A phenylalanine sits on a loop at the edge of our site, near a helix that carries a tyrosine. Both belong to the target, an AraC effector-binding domain-containing protein from Chitinophagaceae.

Here is its sequence: MNIKTYPPLTVLSSIHQTTIAELQKFGPVMAELYAEAGRKSFINGPLHWIYYGMDGNPDTVFTLEIAIPVRKAFLSSRFRVKELDFFKAITFPHEGPWEQLPGSHAQIMERLAENHIPVTNECREVFLNINFAEPEKNMTEIQIGVSPGKTQNRPNARKRLLPVYI

And here is the 64-residue minibinder we start from: MPVQKPLKLTPEEMKEIVKKVKENLEAFKEQSTNDLEAILYFFLAGTDLDYEEALEAFLEFLSR

Co-folded model of the target and the binder:
């Protein structure tokens, strides 16, 4: 298992409360995020989809953050420029169509549970490469949070870890 | 995860649109080809635009 700590990252972000069934609706949001990031700054890395409280249950409402790295901060009336905190995660490469990501998440979470790895409620999909003609060649990094953020003053460090995804 | 649908455009047409964006829009001149292709993909998702329609619409979209 490959553990990494990702440094803070400046992103243009859009935050949503949603369910698994509604995830197909965010294409227009991504187009608008990208366009604003490019017009006002400089797109400085891959698309991130960040999940807080996703548990694989179709009835669960969870937080989705769609984030695009940007070079410099700017004001946006529609989206938020923010700094993502340090993120310690076990990372898993995923090569292939995005439709296979839910199965990979389920397999990863089963493996982590079998090895007694405590996880946080934060999970990220980082779309390192998107191949439009050949989705089999997409490269996505799945990052499963394995500890709270980096500060001693973080509230509520006793919360239960995220349940296993589907 | 986002939904990925096949596009009507070929990879060569996508690259040509990105080239035209860099030639015509100063804000995007130094953007990577991969990033601009991703923007174009998400902009076109769910549409049936051909090359000329996509180029015109995408340039207008990015110029807003």
């Amino acid at each position: 298992m490959n553990i990494k700590t990702y440094p803070p990252l400046t992103v243009l972000s859009s935050i949503h409360q949603t369910t698994i069934a509604e995830l197909q609706k965010f294409g227009p949001v991504m187009a608008e995020l990208y366009a604003e990031a490019g017009r006002k700054s400089f797109i400085n890395g891959p698309l991130h989809w960040i999940y807080y409280g996703m548990d694989g249950n179709p009835d669960t409402v969870f937080t989705l953050e769609i984030a695009i790295p940007v070079r410099k901060a700017f004001l946006s009336s529609r989206f938020r420029v923010k700094e993502l905190d340090f993120f310690k995660a076990i990372t898993f490469p995923h090569e292939g169509p995005w439709e296979q990501l839910p199965g990979s998440h389920a397999q990863i979470m089963e493996r982590l549970a079998e090895n007694h790895i405590p996880v946080t409620n934060e999970c990220r999909e980082v779309f390192l490469n998107i191949n439009f003609a050949e989705p089999e060649k997409n490269m996505t990094e799945i990052q499963i949070g394995v500890s709270p953020g980096k500060t001693q003053n973080r509230p509520n460090a006793r919360k239960r870890l995220l349940p296993v995804y589907i | 995860m986002p939904v990925q649908k096949p596009l009507k455009l070929t990879p060569e047409e996508m690259k040509e649109i990105v080239k035209k964006v860099k030639e015509n829009l100063e804000a995007f001149k130094e953007q990577s080809t991969n990033d601009l292709e991703a923007i174009l993909y998400f902009f076109l998702a769910g549409t049936d635009l051909d090359y000329e329609e996509a180029l015109e619409a995408f340039l207008e979209f990015l110029s807003r």

Every structure and outcome here comes from prediction, with no affinity ever measured. Each variant adds one mutation to the best design so far, which I call the template.

We begin with A38S in the binder's second helix, where alanine just grazes target Y34, I130 and F132. With this mutation, the modelled complex seems far more loosely bound, so alanine stays. The variant cannot be placed reliably, and I can only suggest that a hydroxyl is poorly suited to these greasy neighbours.

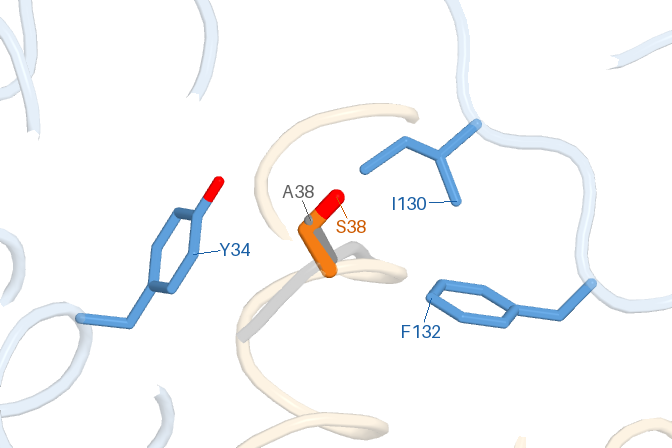
Binder A38S is shown with target Y34, I130 and F132, the old side chain in gray, the new in orange and the target residues in blue. Here and below, any dashes link polar atoms that lie close in one sampled model; the text counts only contacts that most of the models share.

Now take M1P. The binder's first methionine lies against target W98, L101 and P102, and its backbone hydrogen-bonds to Y51 and E125. Computed against the template, the outcome is strongly positive for binding, and we carry it forward. Proline rests on target L101, P102 and E125 without those hydrogen bonds. Perhaps its rigid ring lowers the cost of ordering the chain's end.

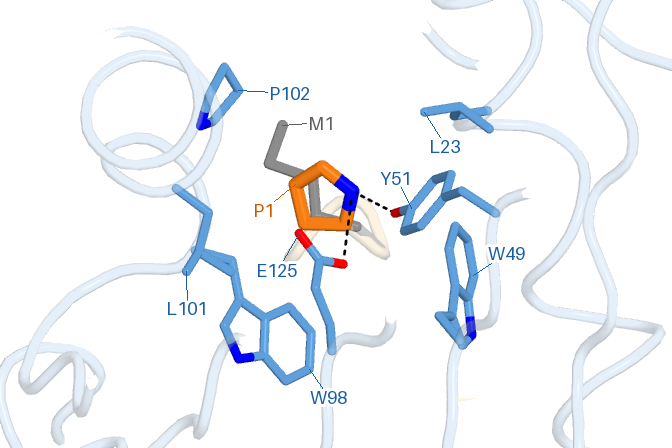
Binder M1P is shown among target L23, W49, Y51, W98, L101, P102 and E125.

T47S changes a binder loop threonine that has no lasting contact with the target. Carrying it, the predicted complex appears less stable than the template, so we keep threonine. Serine makes no lasting contact either, and although binder Q31 picks up target F42, the contacts do not explain the loss.

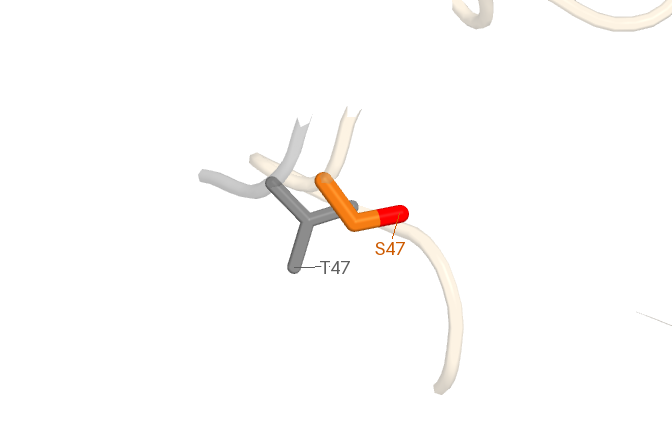
Binder T47S is shown with no target residue close enough to draw.

A27L enlarges a binder loop alanine that brushes target G38, R39 and S41. Here the design ends up binding far worse in the prediction, and alanine stays. Leucine only skims target R39, which hardly accounts for so large a drop.

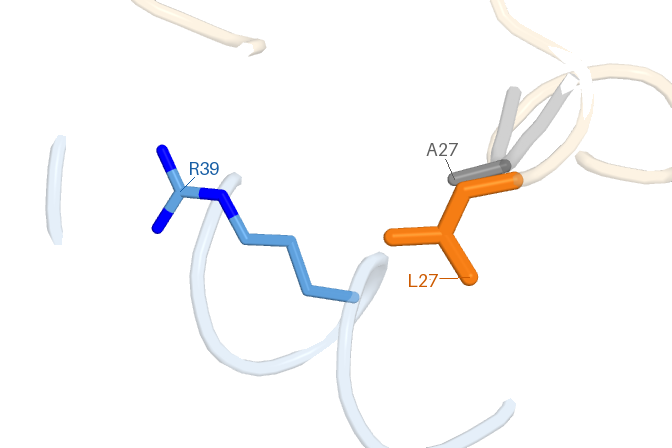
Binder A27L is shown beside target R39.

With A38I we return to the binder's second helix, where alanine now rests against target Y34 and F132. The computed interaction gains strength, and this variant becomes the template. Isoleucine keeps both partners and adds target I130, probably filling a hydrophobic space that a methyl leaves open. Elsewhere, binder Q4 trades target P135 and N138 for F132, hydrogen-bonding to its backbone.

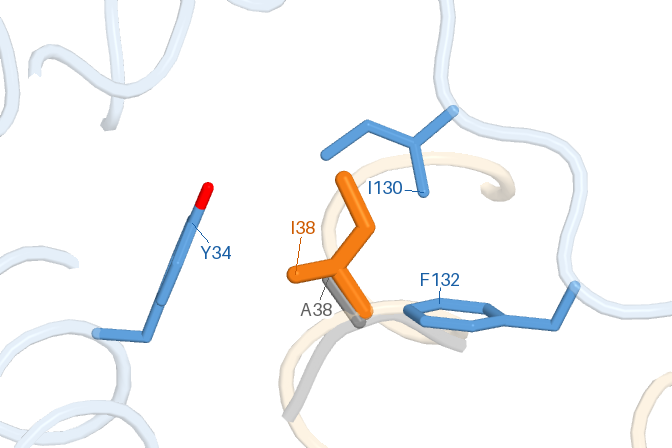
Binder A38I is shown with target Y34, I130 and F132.

Next door, I39A shortens a binder isoleucine that leans on target Y34 and A35. With it, the modelled complex seems more tightly bound, so it joins M1P and A38I in the template. Alanine retains target Y34, and binder D35 now reaches that tyrosine too. A smaller side chain may let the helix settle more comfortably against the ring.

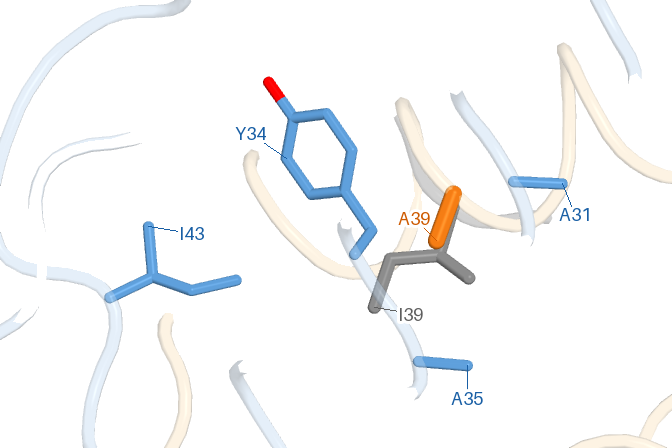
Binder I39A is shown with target A31, Y34, A35 and I43.

On this template we meet A27L again, with the binder's alanine lightly touching target G38 and R39. The computed outcome is flat for binding, and the template stands. Leucine makes the same faint contacts. Its earlier penalty has gone, suggesting that a mutation's effect depends on the design around it.

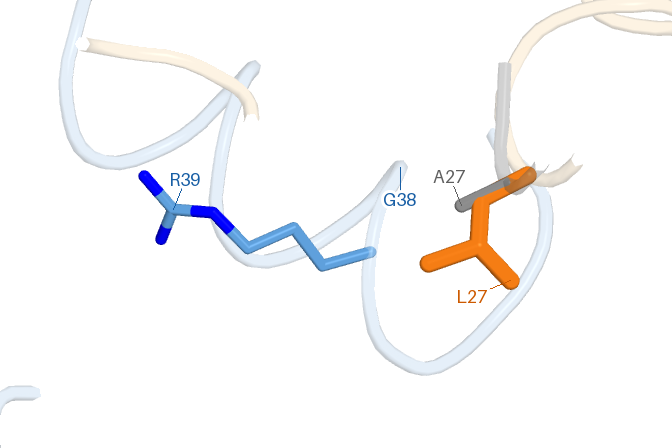
Binder A27L is shown beside target G38 and R39.

E30Y replaces a binder loop glutamate that only just reaches target F42. Carrying tyrosine, the predicted complex appears about as stable as the template, which we keep. The new ring also merely grazes that phenylalanine, so it probably buries too little surface to matter.

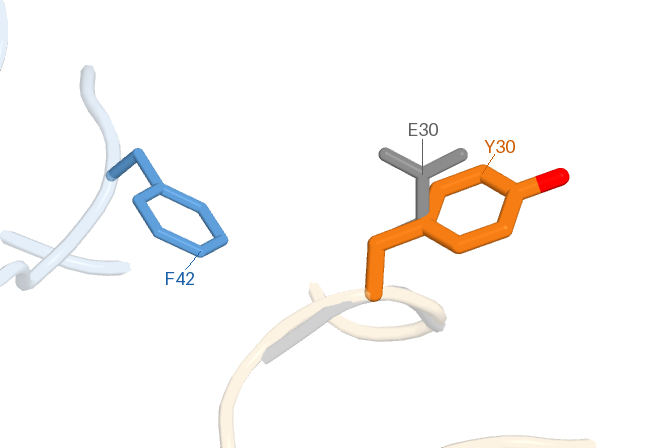
Binder E30Y is shown beside target F42.

In the binder's third helix, L62V trims a leucine that sits on target A35 and hydrogen-bonds through its backbone to target R39. The binder is predicted to end up binding worse, so leucine stays. Valine keeps the hydrogen bond but loses target A35, presumably for lack of reach. Neighbouring binder F61 also loses its backbone bond to target R39.

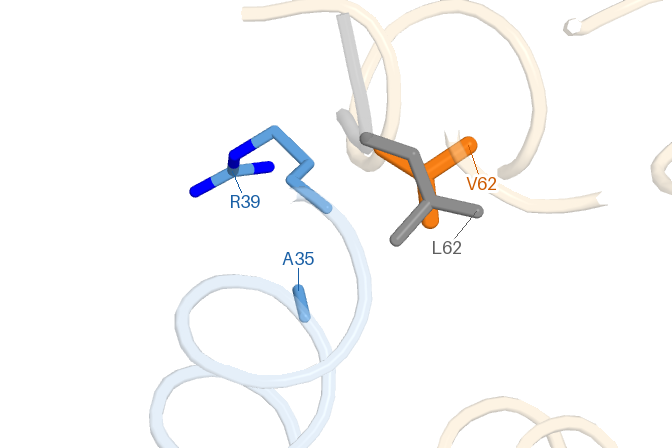
Binder L62V is shown with target A35 and R39.

Now consider F42V, at the binder's own phenylalanine 42, which spans target G27, M30, A31, W98 and F132. The modelled interaction loses strength against the template, and we keep the ring. Valine touches only target M30 and A31, apparently too short to bridge from that helix to the aromatic residues beyond.

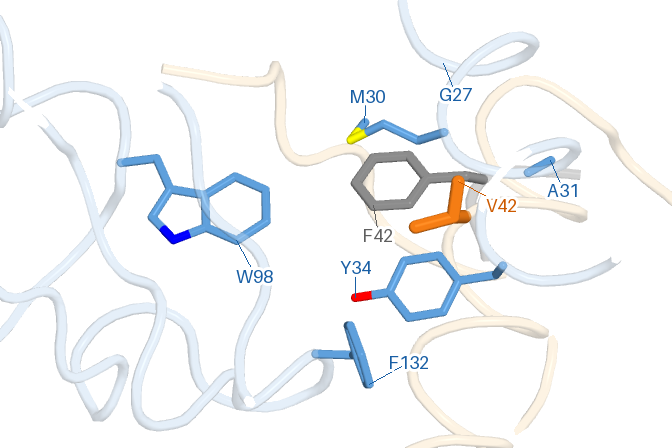
Binder F42V is shown among target G27, M30, A31, Y34, W98 and F132.

D35A removes a charge from the binder's second helix, where aspartate lies against target Y34 and I43. With alanine, the computed complex seems just about as tightly bound, and the template is unchanged. Both contacts survive, suggesting that they need little more than the base of the side chain.

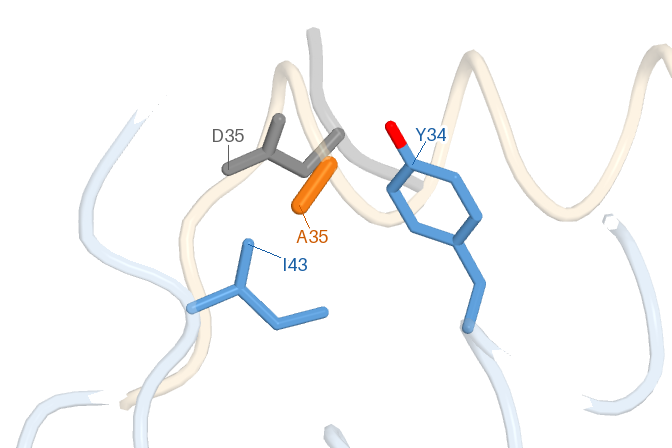
Binder D35A is shown with target Y34 and I43.

I38Q puts an amide where the binder's isoleucine nestles among target Y34, I130 and F132. Computed against the template, the outcome is strongly negative for binding, so isoleucine stays. Glutamine keeps target I130 and hydrogen-bonds to Y34 and the backbones of L47 and F127, but loses F132. Those bonds probably fail to repay the lost packing and the cost of stripping water from an amide.

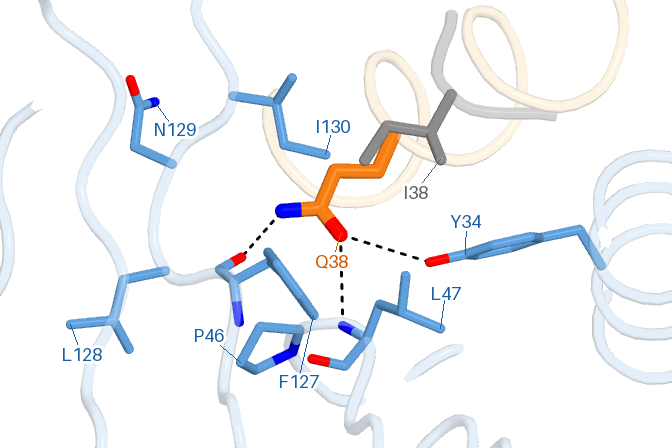
Binder I38Q is shown among target Y34, P46, L47, F127, L128, N129 and I130.

Y41V swaps out a tyrosine in the binder's second helix that leans on target F132. Carrying valine, the modelled complex appears roughly as stable as the template, which we retain. Valine still meets target F132, so an aromatic ring seems dispensable here.

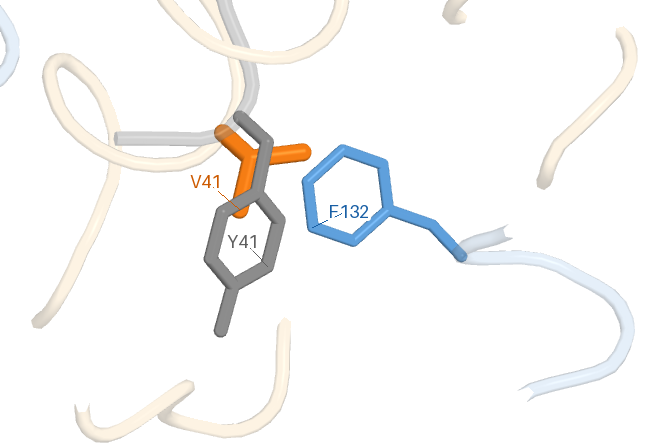
Binder Y41V is shown beside target F132.

Q31W brings a large ring into a binder loop, where glutamine rests on target F42 and I43. This time the design ends up binding far worse in the prediction, and glutamine stays. Tryptophan touches target Y34, G38 and I43 but leaves F42, while binder P2 loses target M30 and W98. Its bulk may shift how the whole binder sits.

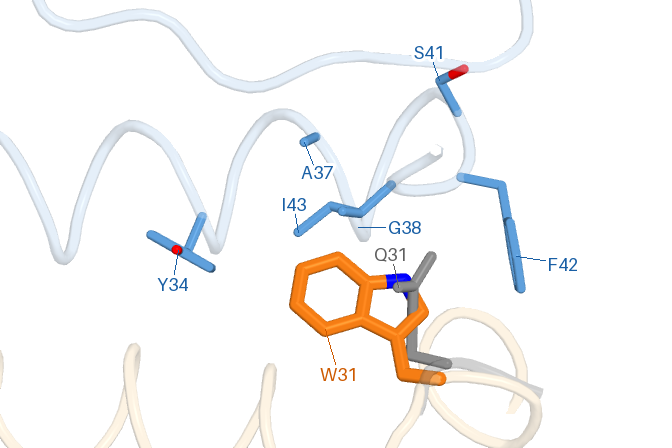
Binder Q31W is shown among target Y34, A37, G38, S41, F42 and I43.

I38L moves the branch point of the binder side chain that meets target Y34, I130 and F132. The predicted interaction loses strength, so we keep isoleucine. Leucine has the same partners, yet binder D35 loses target Y34, and binder F42 loses target G27. Shape seems to matter along with greasiness, perhaps by setting how the helix lies.

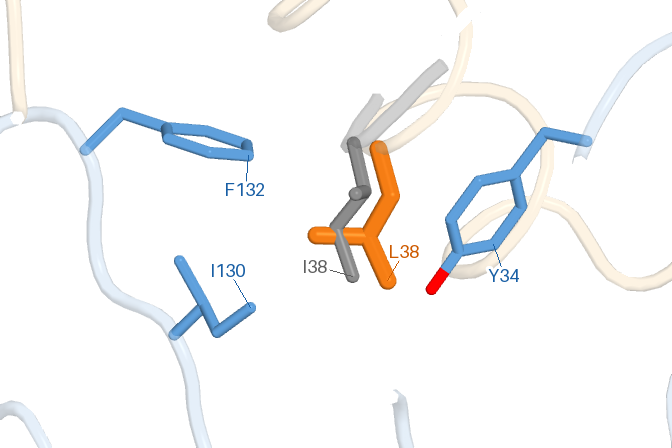
Binder I38L is shown with target Y34, I130 and F132.

F42N puts a small polar group in place of the binder ring that touches target G27, M30, A31, W98 and F132. With it, the modelled complex seems far more loosely bound, and phenylalanine stays. No reliable arrangement emerges, so the new contacts are unknown. Asparagine plausibly shares valine's lack of reach and adds polarity to a nonpolar patch.

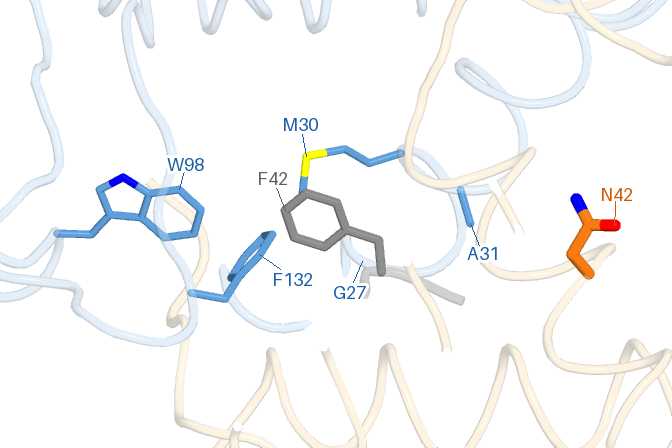
Binder F42N is laid onto the template's pose, with target G27, M30, A31, W98 and F132.

That leaves M1P, A38I and I39A as our best design, predicted with a confident interface to bind far better than the start.

Here is its sequence: PPVQKPLKLTPEEMKEIVKKVKENLEAFKEQSTNDLEIALYFFLAGTDLDYEEALEAFLEFLSR

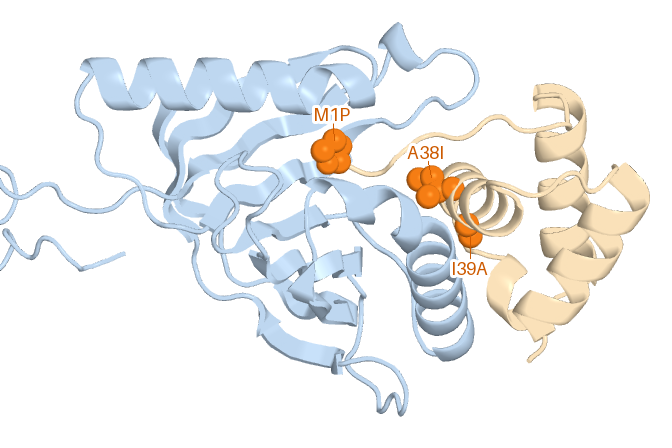
The whole final complex is shown with the target in pale blue, the binder in pale orange and the side chains changed by M1P, A38I and I39A as orange spheres.

So what does this target want? The predictions favor a well-fitted hydrophobic face on the binder's second helix. That means isoleucine at 38 against target Y34, I130 and F132, a small alanine at 39, and phenylalanine at 42 reaching from target M30 and A31 to W98 and F132. At the binder's ends, they favor proline at 1 against target L101 and P102, and leucine at 62 against target A35.

Binder positions 30, 35 and 41 tolerate the mutations tried, while leucine at 27 is neutral at best. The predictions argue against serine at binder position 47 and valine at 42 or 62, and much more strongly against tryptophan at 31 and polar side chains at 38 or 42, even one that offers new hydrogen bonds.